# Design by design: a nanobody against a CPCC family cysteine-rich protein

The target is a CPCC family cysteine-rich protein from Flavobacteriaceae.

Target sequence: MERQQAIEEYSKIKLTELSQKERAEQLEVMTLEDWSDMDEWNSLPKSIQKEFEYGVEIKNPQSEKYNSVLMIWLKYSLQSVTNEFLSEKLNIDTIIGEPVELESCPCCGYRTIGERGNYDICKVCWWEDDGQDNQHSEQVMGGPNYGISLVMGRYNYLVYGLYDPKRTDLMEKKAEEREYKRGRIFEIIDNEYLVEKGTDWRWKITIA

Starting nanobody, numbered sequentially along the chain: EVQLVESGGGLVQAGGSLRLSCVASGITISDNKMAWYRQPPGNERDWVATILDTILFYADSVKGRFTVSRDNAKNTLYLQMNSLEPEDTATYYCWDLDDNIWGQGTLVTVSS

The predicted pose of the binder on its target:
Amino acid sequence: MERQQAIEEYSKIKLTELSQKERAEQLEVMTLEDWSDMDEWNSLPKSIQKEFEYGVEIKNPQSEKYNSVLMIWLKYSLQSVTNEFLSEKLNIDTIIGEPVELESCPCCGYRTIGERGNYDICKVCWWEDDGQDNQHSEQVMGGPNYGISLVMGRYNYLVYGLYDPKRTDLMEKKAEEREYKRGRIFEIIDNEYLVEKGTDWRWKITIA
Amino acid sequence: EVQLVESGGGLVQAGGSLRLSCVASGITISDNKMAWYRQPPGNERDWVATILDTILFYADSVKGRFTVSRDNAKNTLYLQMNSLEPEDTATYYCWDLDDNIWGQGTLVTVSS
């Protein structure tokens, strides 16, 4: 199966799995985003496009007329997912084509970040990439990750599954790790050091 | 089909012990990051413990009373709970962090 066909088929499944609440929330988010660079968006009926260009409240988010809108978002969100994951979810043998290459999240190491330092949110660990990396990992930067340094985000991800263990509301939204390729590997060694495999970087764990 | 199934919950007196099991099927959990969470009635899920490779992490409220272990031959995660307190009353869930799969939970009720 060609990769874009597999993405289409899996997106159709995901569309049917959206709850009424998830559907409404996602359509609202899309009223705040600019989709005008996408050919598929520009092929939608102009009346539908206008409902999103002005940020107007979506009065009937359950209407089937928005299925094509949600399909655009779903397919876009799957462009970097591994062929192995798609094959498994679709129960097919072979997918032809390659995922869009992404950068490694500096917190969990999975390839979920488009451009480093552009505030992309990692779907695996929920870290928002402010451009921090190993050289500044111990600093709290006062940005979108609140009071959490990158090194603490790495520790929290490894132990609790998210960069911030207080964000229990995000556990259900977290992507599977196998959904994405792994680019960087962070480990706890001997309950003493947090390390990045294949580099000189390490942090002595100072958490009681 | 990939599943985690918890068992071993029930009613126990304060000071008692229970051992919870989480049996995995359709996946192998021996090398995965695994955790126990609990949800007290009417409250949010709270972290209890994590096993990361051979390293064990515990919430302060359960340290010294609870022990996580894993039996790779049985593809099973355990939570040994000793010196149980009424505040330990909750539905207990196992979580495969690598695959983001939750069990359905097992209810533990600790009576005073």

Every structure and every binding outcome described here was computed, not measured, so each effect on binding is a prediction.

1. The first design made one change, L52I, in CDR2 of the nanobody. It was predicted to bind far worse, and the starting nanobody remained the running best. L52 had packed against L158, a greasy residue on a target helix. For I52 the modelling gave no placement that could be trusted, so its new contacts cannot be read. Leucine and isoleucine are equally greasy and equal in size, differing only in where the side chain branches. Shape may therefore have mattered here, but the contacts do not show how.

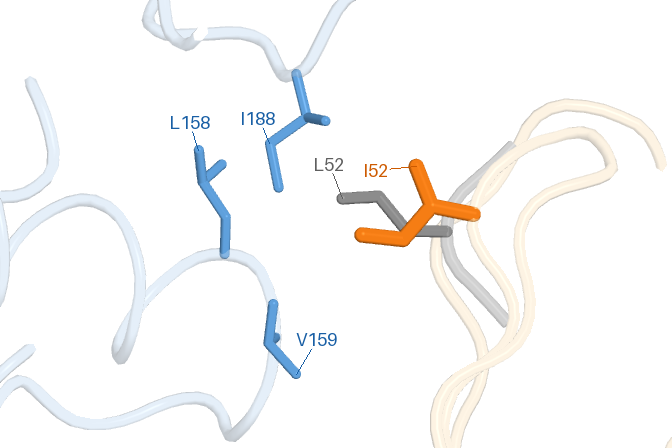
L52I in the nanobody, with the old side chain in gray, the new one in orange and target residues L158, V159 and I188 in blue. These views use one predicted model apiece and draw its polar contacts as dashes; only those that persist from model to model count as bonds in the text.

2. The second design put a different side chain at the same place: L52T. This change too was predicted to be very harmful, and it was not kept. The residue being replaced was again the L52 that packed on the target's L158, and again the variant had no reliable modelled position. Threonine is smaller than leucine and carries a polar hydroxyl, so a likely reason is that it offered L158 less greasy surface.

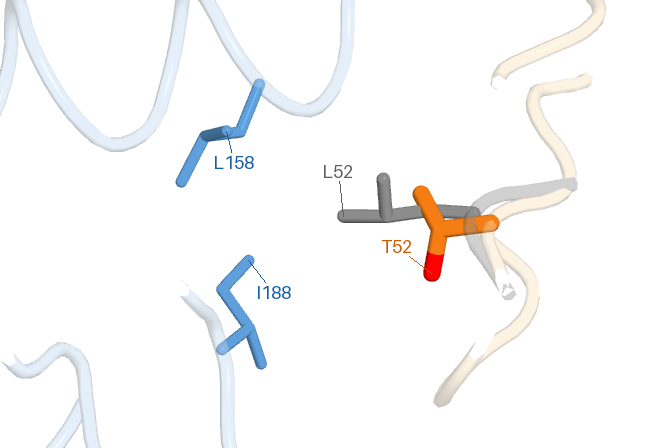
L52T, laid onto the earlier design's pose, with target residues L158 and I188.

3. Two changes came together in the third design: D31N in CDR1 and D98N in CDR3. The pair was predicted to strengthen binding, and this design became the running best. Residue 31 had no steady contact with the target before or after. Residue 98 kept its backbone-to-backbone H-bond with E177 on the target, but D98 had also held its negative charge close to the negative charge of E177, and N98 is neutral. Relief of that repulsion is a plausible cause, though the two changes were never tested apart.

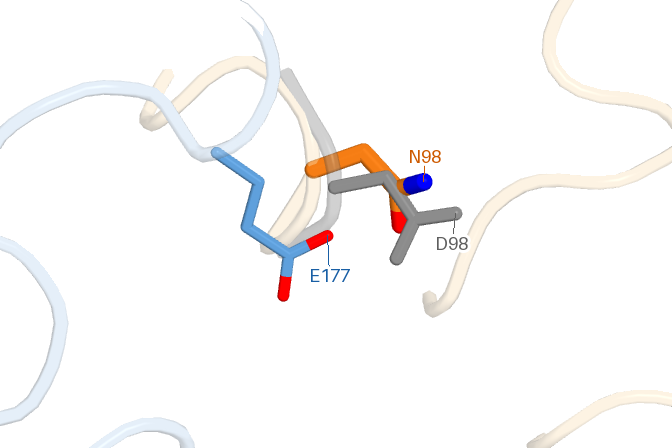
D98N in CDR3, with target residue E177.

4. Next came I55Y, in CDR2. The modelled interaction became far weaker, so I55 stayed. In the running best, I55 packed on two target residues, I188 on a strand and N191 in a loop. Y55 could not be placed with confidence. Tyrosine is larger than isoleucine and adds a polar hydroxyl, and that bulk may have been hard to accommodate where a compact greasy side chain had sat.

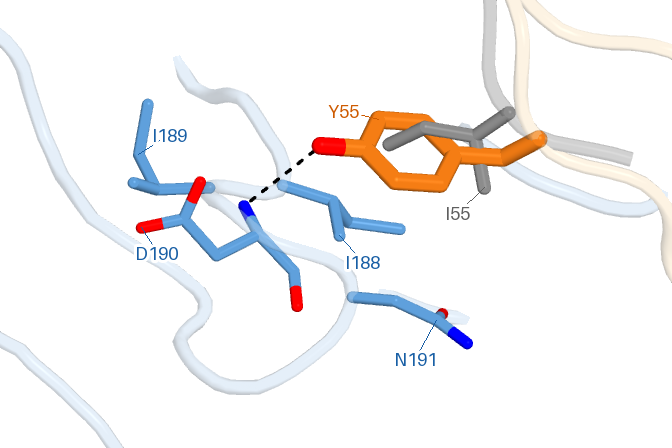
I55Y in CDR2, with target residues I188, I189, D190 and N191.

5. The fifth design changed two CDR2 residues at once, T50D and L52I. Together they were predicted to weaken binding severely, and neither was carried forward. T50 had used its side chain to H-bond the backbone of the target's V159 while also packing on V159, and L52 had packed on L158. Neither new residue had a dependable position in the model. Aspartate brings a negative charge to a spot beside greasy V159, which may have hurt. Still, L52I alone had already done badly in design 1, so the share owed to T50D is unknown.

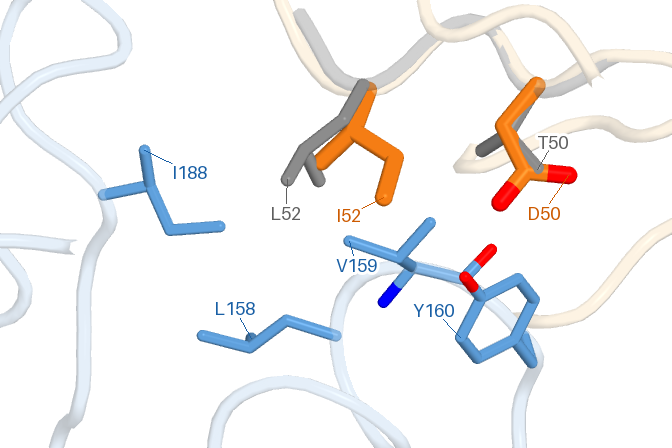
T50D and L52I, laid onto the earlier design's pose, with target residues L158, V159, Y160 and I188.

6. Another pair followed: F57L in CDR2 and D99Y in CDR3. This design was predicted to bind much worse than the running best, which did not change. F57 had packed its ring on Y155 and V159 of the target. D99 had formed a salt bridge with R178, although it also sat near the like charge of E176. The model did not settle on a convincing pose for either replacement. Leucine lacks the aromatic ring and tyrosine lacks the negative charge, so either loss could have contributed; this design cannot separate them.

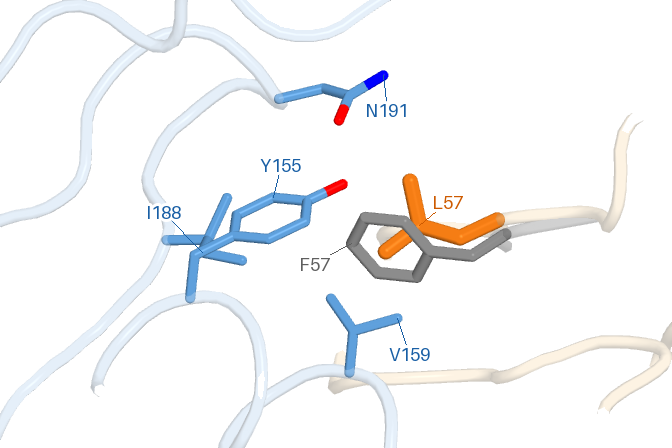
F57L in CDR2, with target residues Y155, V159, I188 and N191.

7. The seventh design tested N100R, in CDR3. It was predicted to be strongly harmful, and N100 was retained. The N100 side chain had H-bonded to the backbone of K174 and packed on K174 and E176, all in a target loop. R100 had no well-defined place in the model. Arginine is much larger than asparagine and is positively charged, so repulsion from the positive K174 is one possible reason.

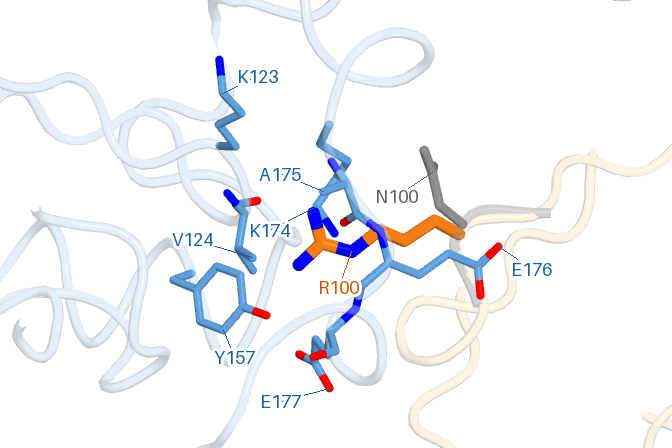
N100R, laid onto the earlier design's pose, with target residues K123, V124, Y157, K174, A175, E176 and E177.

8. In the eighth design D99 was changed by itself, to threonine: D99T. The change was predicted to be harmless, with binding about the same, and the running best kept its D99. The salt bridge to the target's R178 disappeared, and T99 made only slight contact with E176 and R178. Threonine is uncharged, so it gave up the attraction to R178 and also the repulsion from E176. Those two effects may roughly have cancelled.

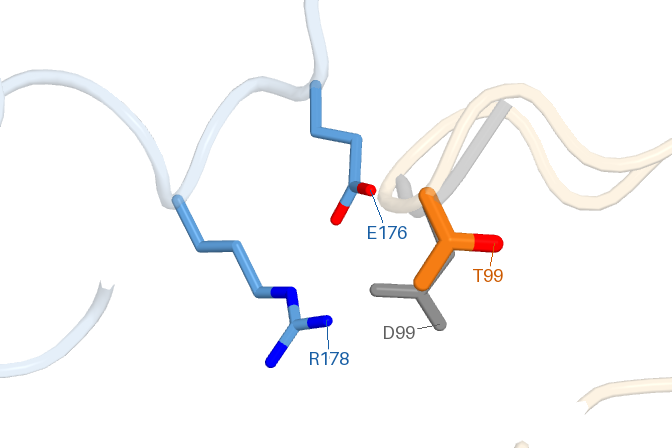
D99T in CDR3, with target residues E176 and R178.

9. Design nine changed two neighbours in CDR3, L97T and N98F. Predicted binding was essentially level with the running best, and the pair was not adopted. L97 had packed on G161 of the target; T97 instead made an H-bond from its own backbone to K174. F98 kept the backbone-to-backbone H-bond with E177 and added packing on E177 and R178. The nanobody's K33 also gained side-chain H-bonds to the backbone of Y157 and L158. New contacts may have offset the lost packing, but the net effect hides what each change did.

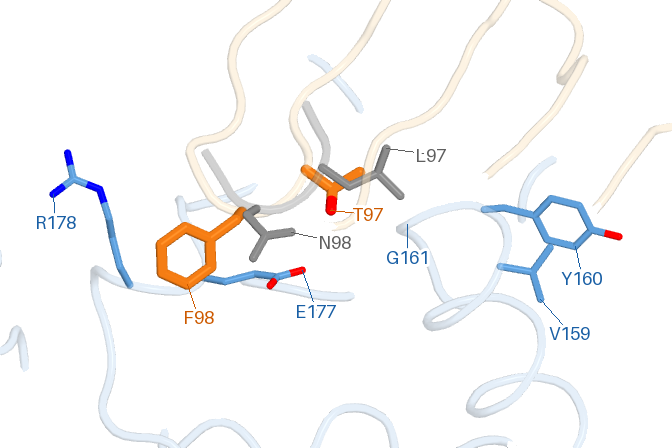
L97T and N98F in CDR3, with target residues V159, Y160, G161, E177 and R178.

10. A single change in CDR1, K33R, made up the tenth design. It was predicted to bind far better, and it became the running best. K33 had formed a salt bridge with E177. R33 kept that salt bridge, H-bonded through its side chain to the backbone of Y157 and L158, and packed on L158. Elsewhere on the nanobody, R45 now packed on M171, W95 on L162 and L97 on Y160. Arginine keeps lysine's positive charge but has more groups able to H-bond, which probably explains much of the gain.

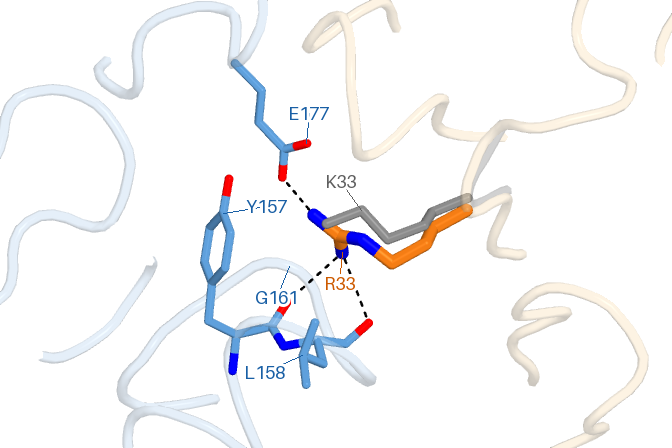
K33R in CDR1, with target residues Y157, L158, G161 and E177.

11. The next design combined W95L and N98K, both in CDR3. It was predicted to bind worse, so both original residues stayed. W95 had packed on G161, L162, M171 and K174, whereas L95 had only a faint contact with M171. K98 kept the contacts N98 had made with E177, and no salt bridge appeared despite the opposite charges. Y37, R45 and L97 lost packing, while R33 and N100 gained contacts. The smaller, non-aromatic L95 is the likelier cause, but the pair was not split.

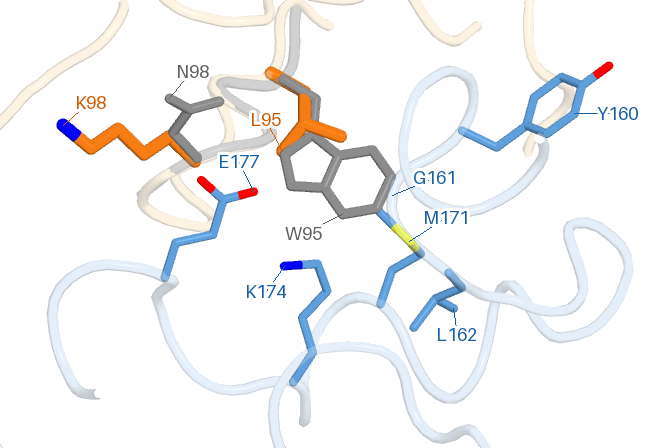
W95L and N98K in CDR3, with target residues Y160, G161, L162, M171, K174 and E177.

12. Design twelve carried L97N, again in CDR3. The modelled interaction grew much weaker, and L97 was kept. L97 had packed on Y160 and G161 and made an H-bond from its own backbone to K174. N97 touched these residues and E177 only lightly, while R45 and W95 each lost a packing contact. Asparagine is more polar than leucine, and the loss of greasy packing may have counted. Polarity cannot be the whole story, since T97 was tolerated beside F98 in design 9, where its backbone H-bond to K174 was present.

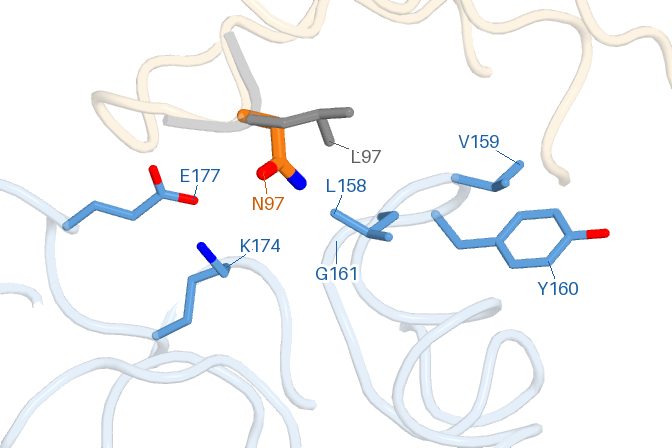
L97N in CDR3, with target residues L158, V159, Y160, G161, K174 and E177.

13. With N100D, the thirteenth design returned to position 100. It was predicted to be very harmful, and the running best stood. N100 had H-bonded to the backbone of K174 and packed on K174. D100 lost both contacts and packed on E176 instead, and N98 lost its contacts with E177. Aspartate is close to asparagine in size but negatively charged, so its closeness to the negative E176 is a reasonable explanation.

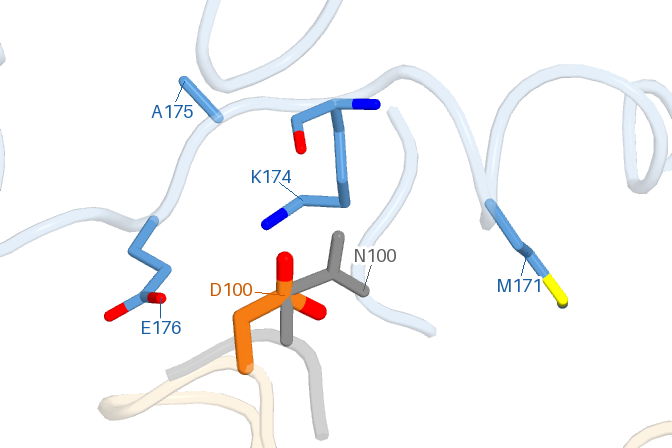
N100D in CDR3, with target residues M171, K174, A175 and E176.

14. The fourteenth design changed F57 alone, to methionine: F57M. Predicted binding hardly moved, and F57 remained in place. F57 had packed on Y155 and V159; M57 kept V159, gave up Y155 and picked up I188. Methionine is not aromatic, but it is long and greasy, which may be enough at this spot.

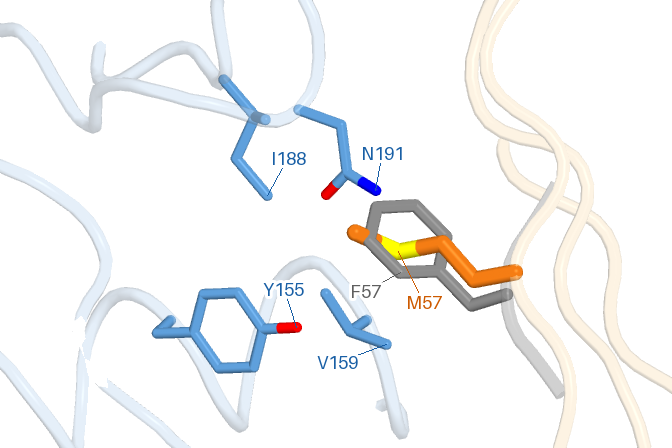
F57M in CDR2, with target residues Y155, V159, I188 and N191.

15. Position 99 came up once more, in D99S. This too was predicted to be harmless, leaving binding about the same, and D99 stayed. The salt bridge with R178 was gone, and S99 made only a light contact with E176. L52 shifted its packing from L158 to I188, and L97 no longer packed on Y160. As with T99, an uncharged residue lost an attraction and a repulsion together.

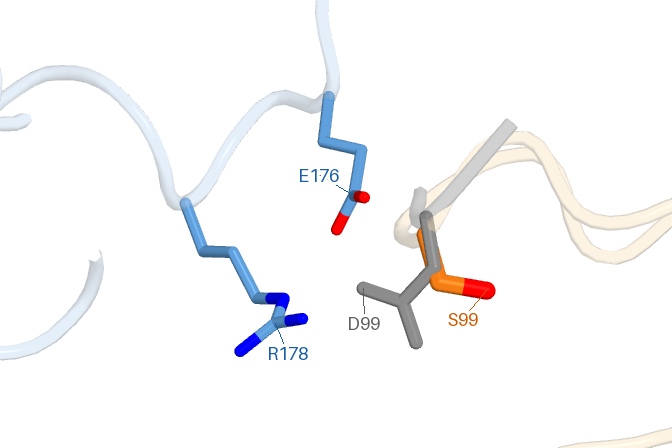
D99S in CDR3, with target residues E176 and R178.

16. The sixteenth design was L52I, now made in a nanobody that already carried N31, R33 and N98. This time it was predicted to bind better, and it became the running best. L52 had packed on L158; I52 packed on L158 and also on V159. That extra greasy contact may account for the gain. Why the same change did so badly in design 1 is not clear from the contacts, though the surrounding residues had changed since then.

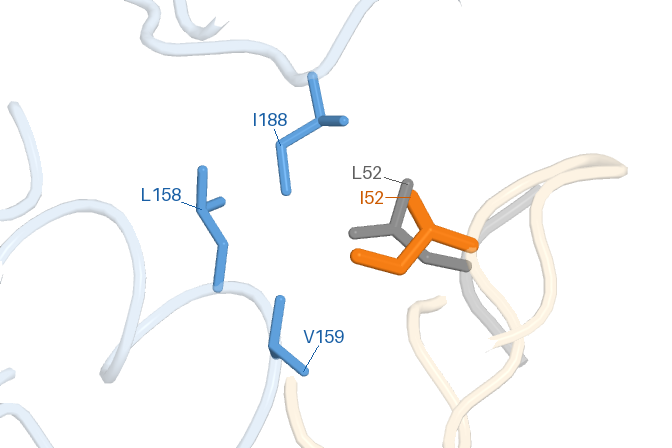
L52I in CDR2, with target residues L158, V159 and I188.

The last design is the best overall. It carries D31N, K33R, L52I and D98N, and is predicted to bind far better than the starting nanobody.

Final nanobody: EVQLVESGGGLVQAGGSLRLSCVASGITISNNRMAWYRQPPGNERDWVATIIDTILFYADSVKGRFTVSRDNAKNTLYLQMNSLEPEDTATYYCWDLNDNIWGQGTLVTVSS

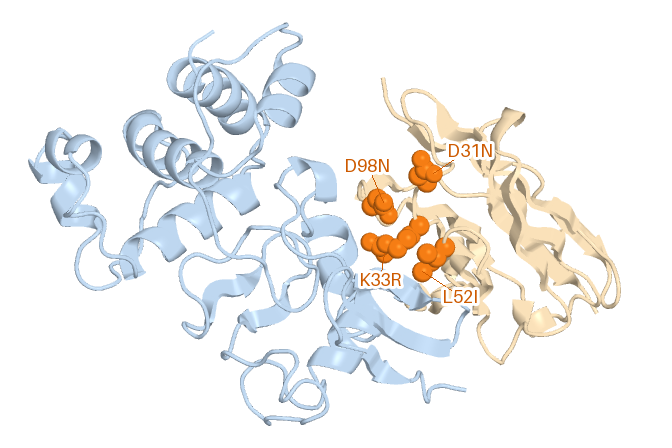
The whole final complex, with the target in pale blue, the nanobody in pale orange and the side chains that differ from the start as orange spheres.

What this target wants from a binder, as far as the predictions go, is a greasy centre with well-placed polar contacts around it. At position 33 they favor arginine, which can pair with E177 and also H-bond to the backbone of Y157 and L158. Position 52 needs a greasy side chain to meet L158; isoleucine was favored in the later nanobody but not in the earlier one, so retest such swaps when their surroundings change. Position 55 favors isoleucine over tyrosine. Position 57 accepts phenylalanine or methionine, while leucine was tried only alongside D99Y.

In CDR3, tryptophan at 95 appears valuable for its broad packing, although its only replacement came with N98K. Leucine is the safer choice at 97, since asparagine did badly and threonine was tried only beside F98. At 98, a neutral asparagine avoids the like charge near E177, a lesson that rests on a paired change. Position 100 favors neutral asparagine: both arginine and aspartate were predicted to be very harmful there. Position 99 is more forgiving, as threonine and serine did about as well as aspartate. Above all, the predictions advise against placing negative charge near E176 and E177 without a compensating contact, and against giving up greasy surface facing L158, V159 and Y160.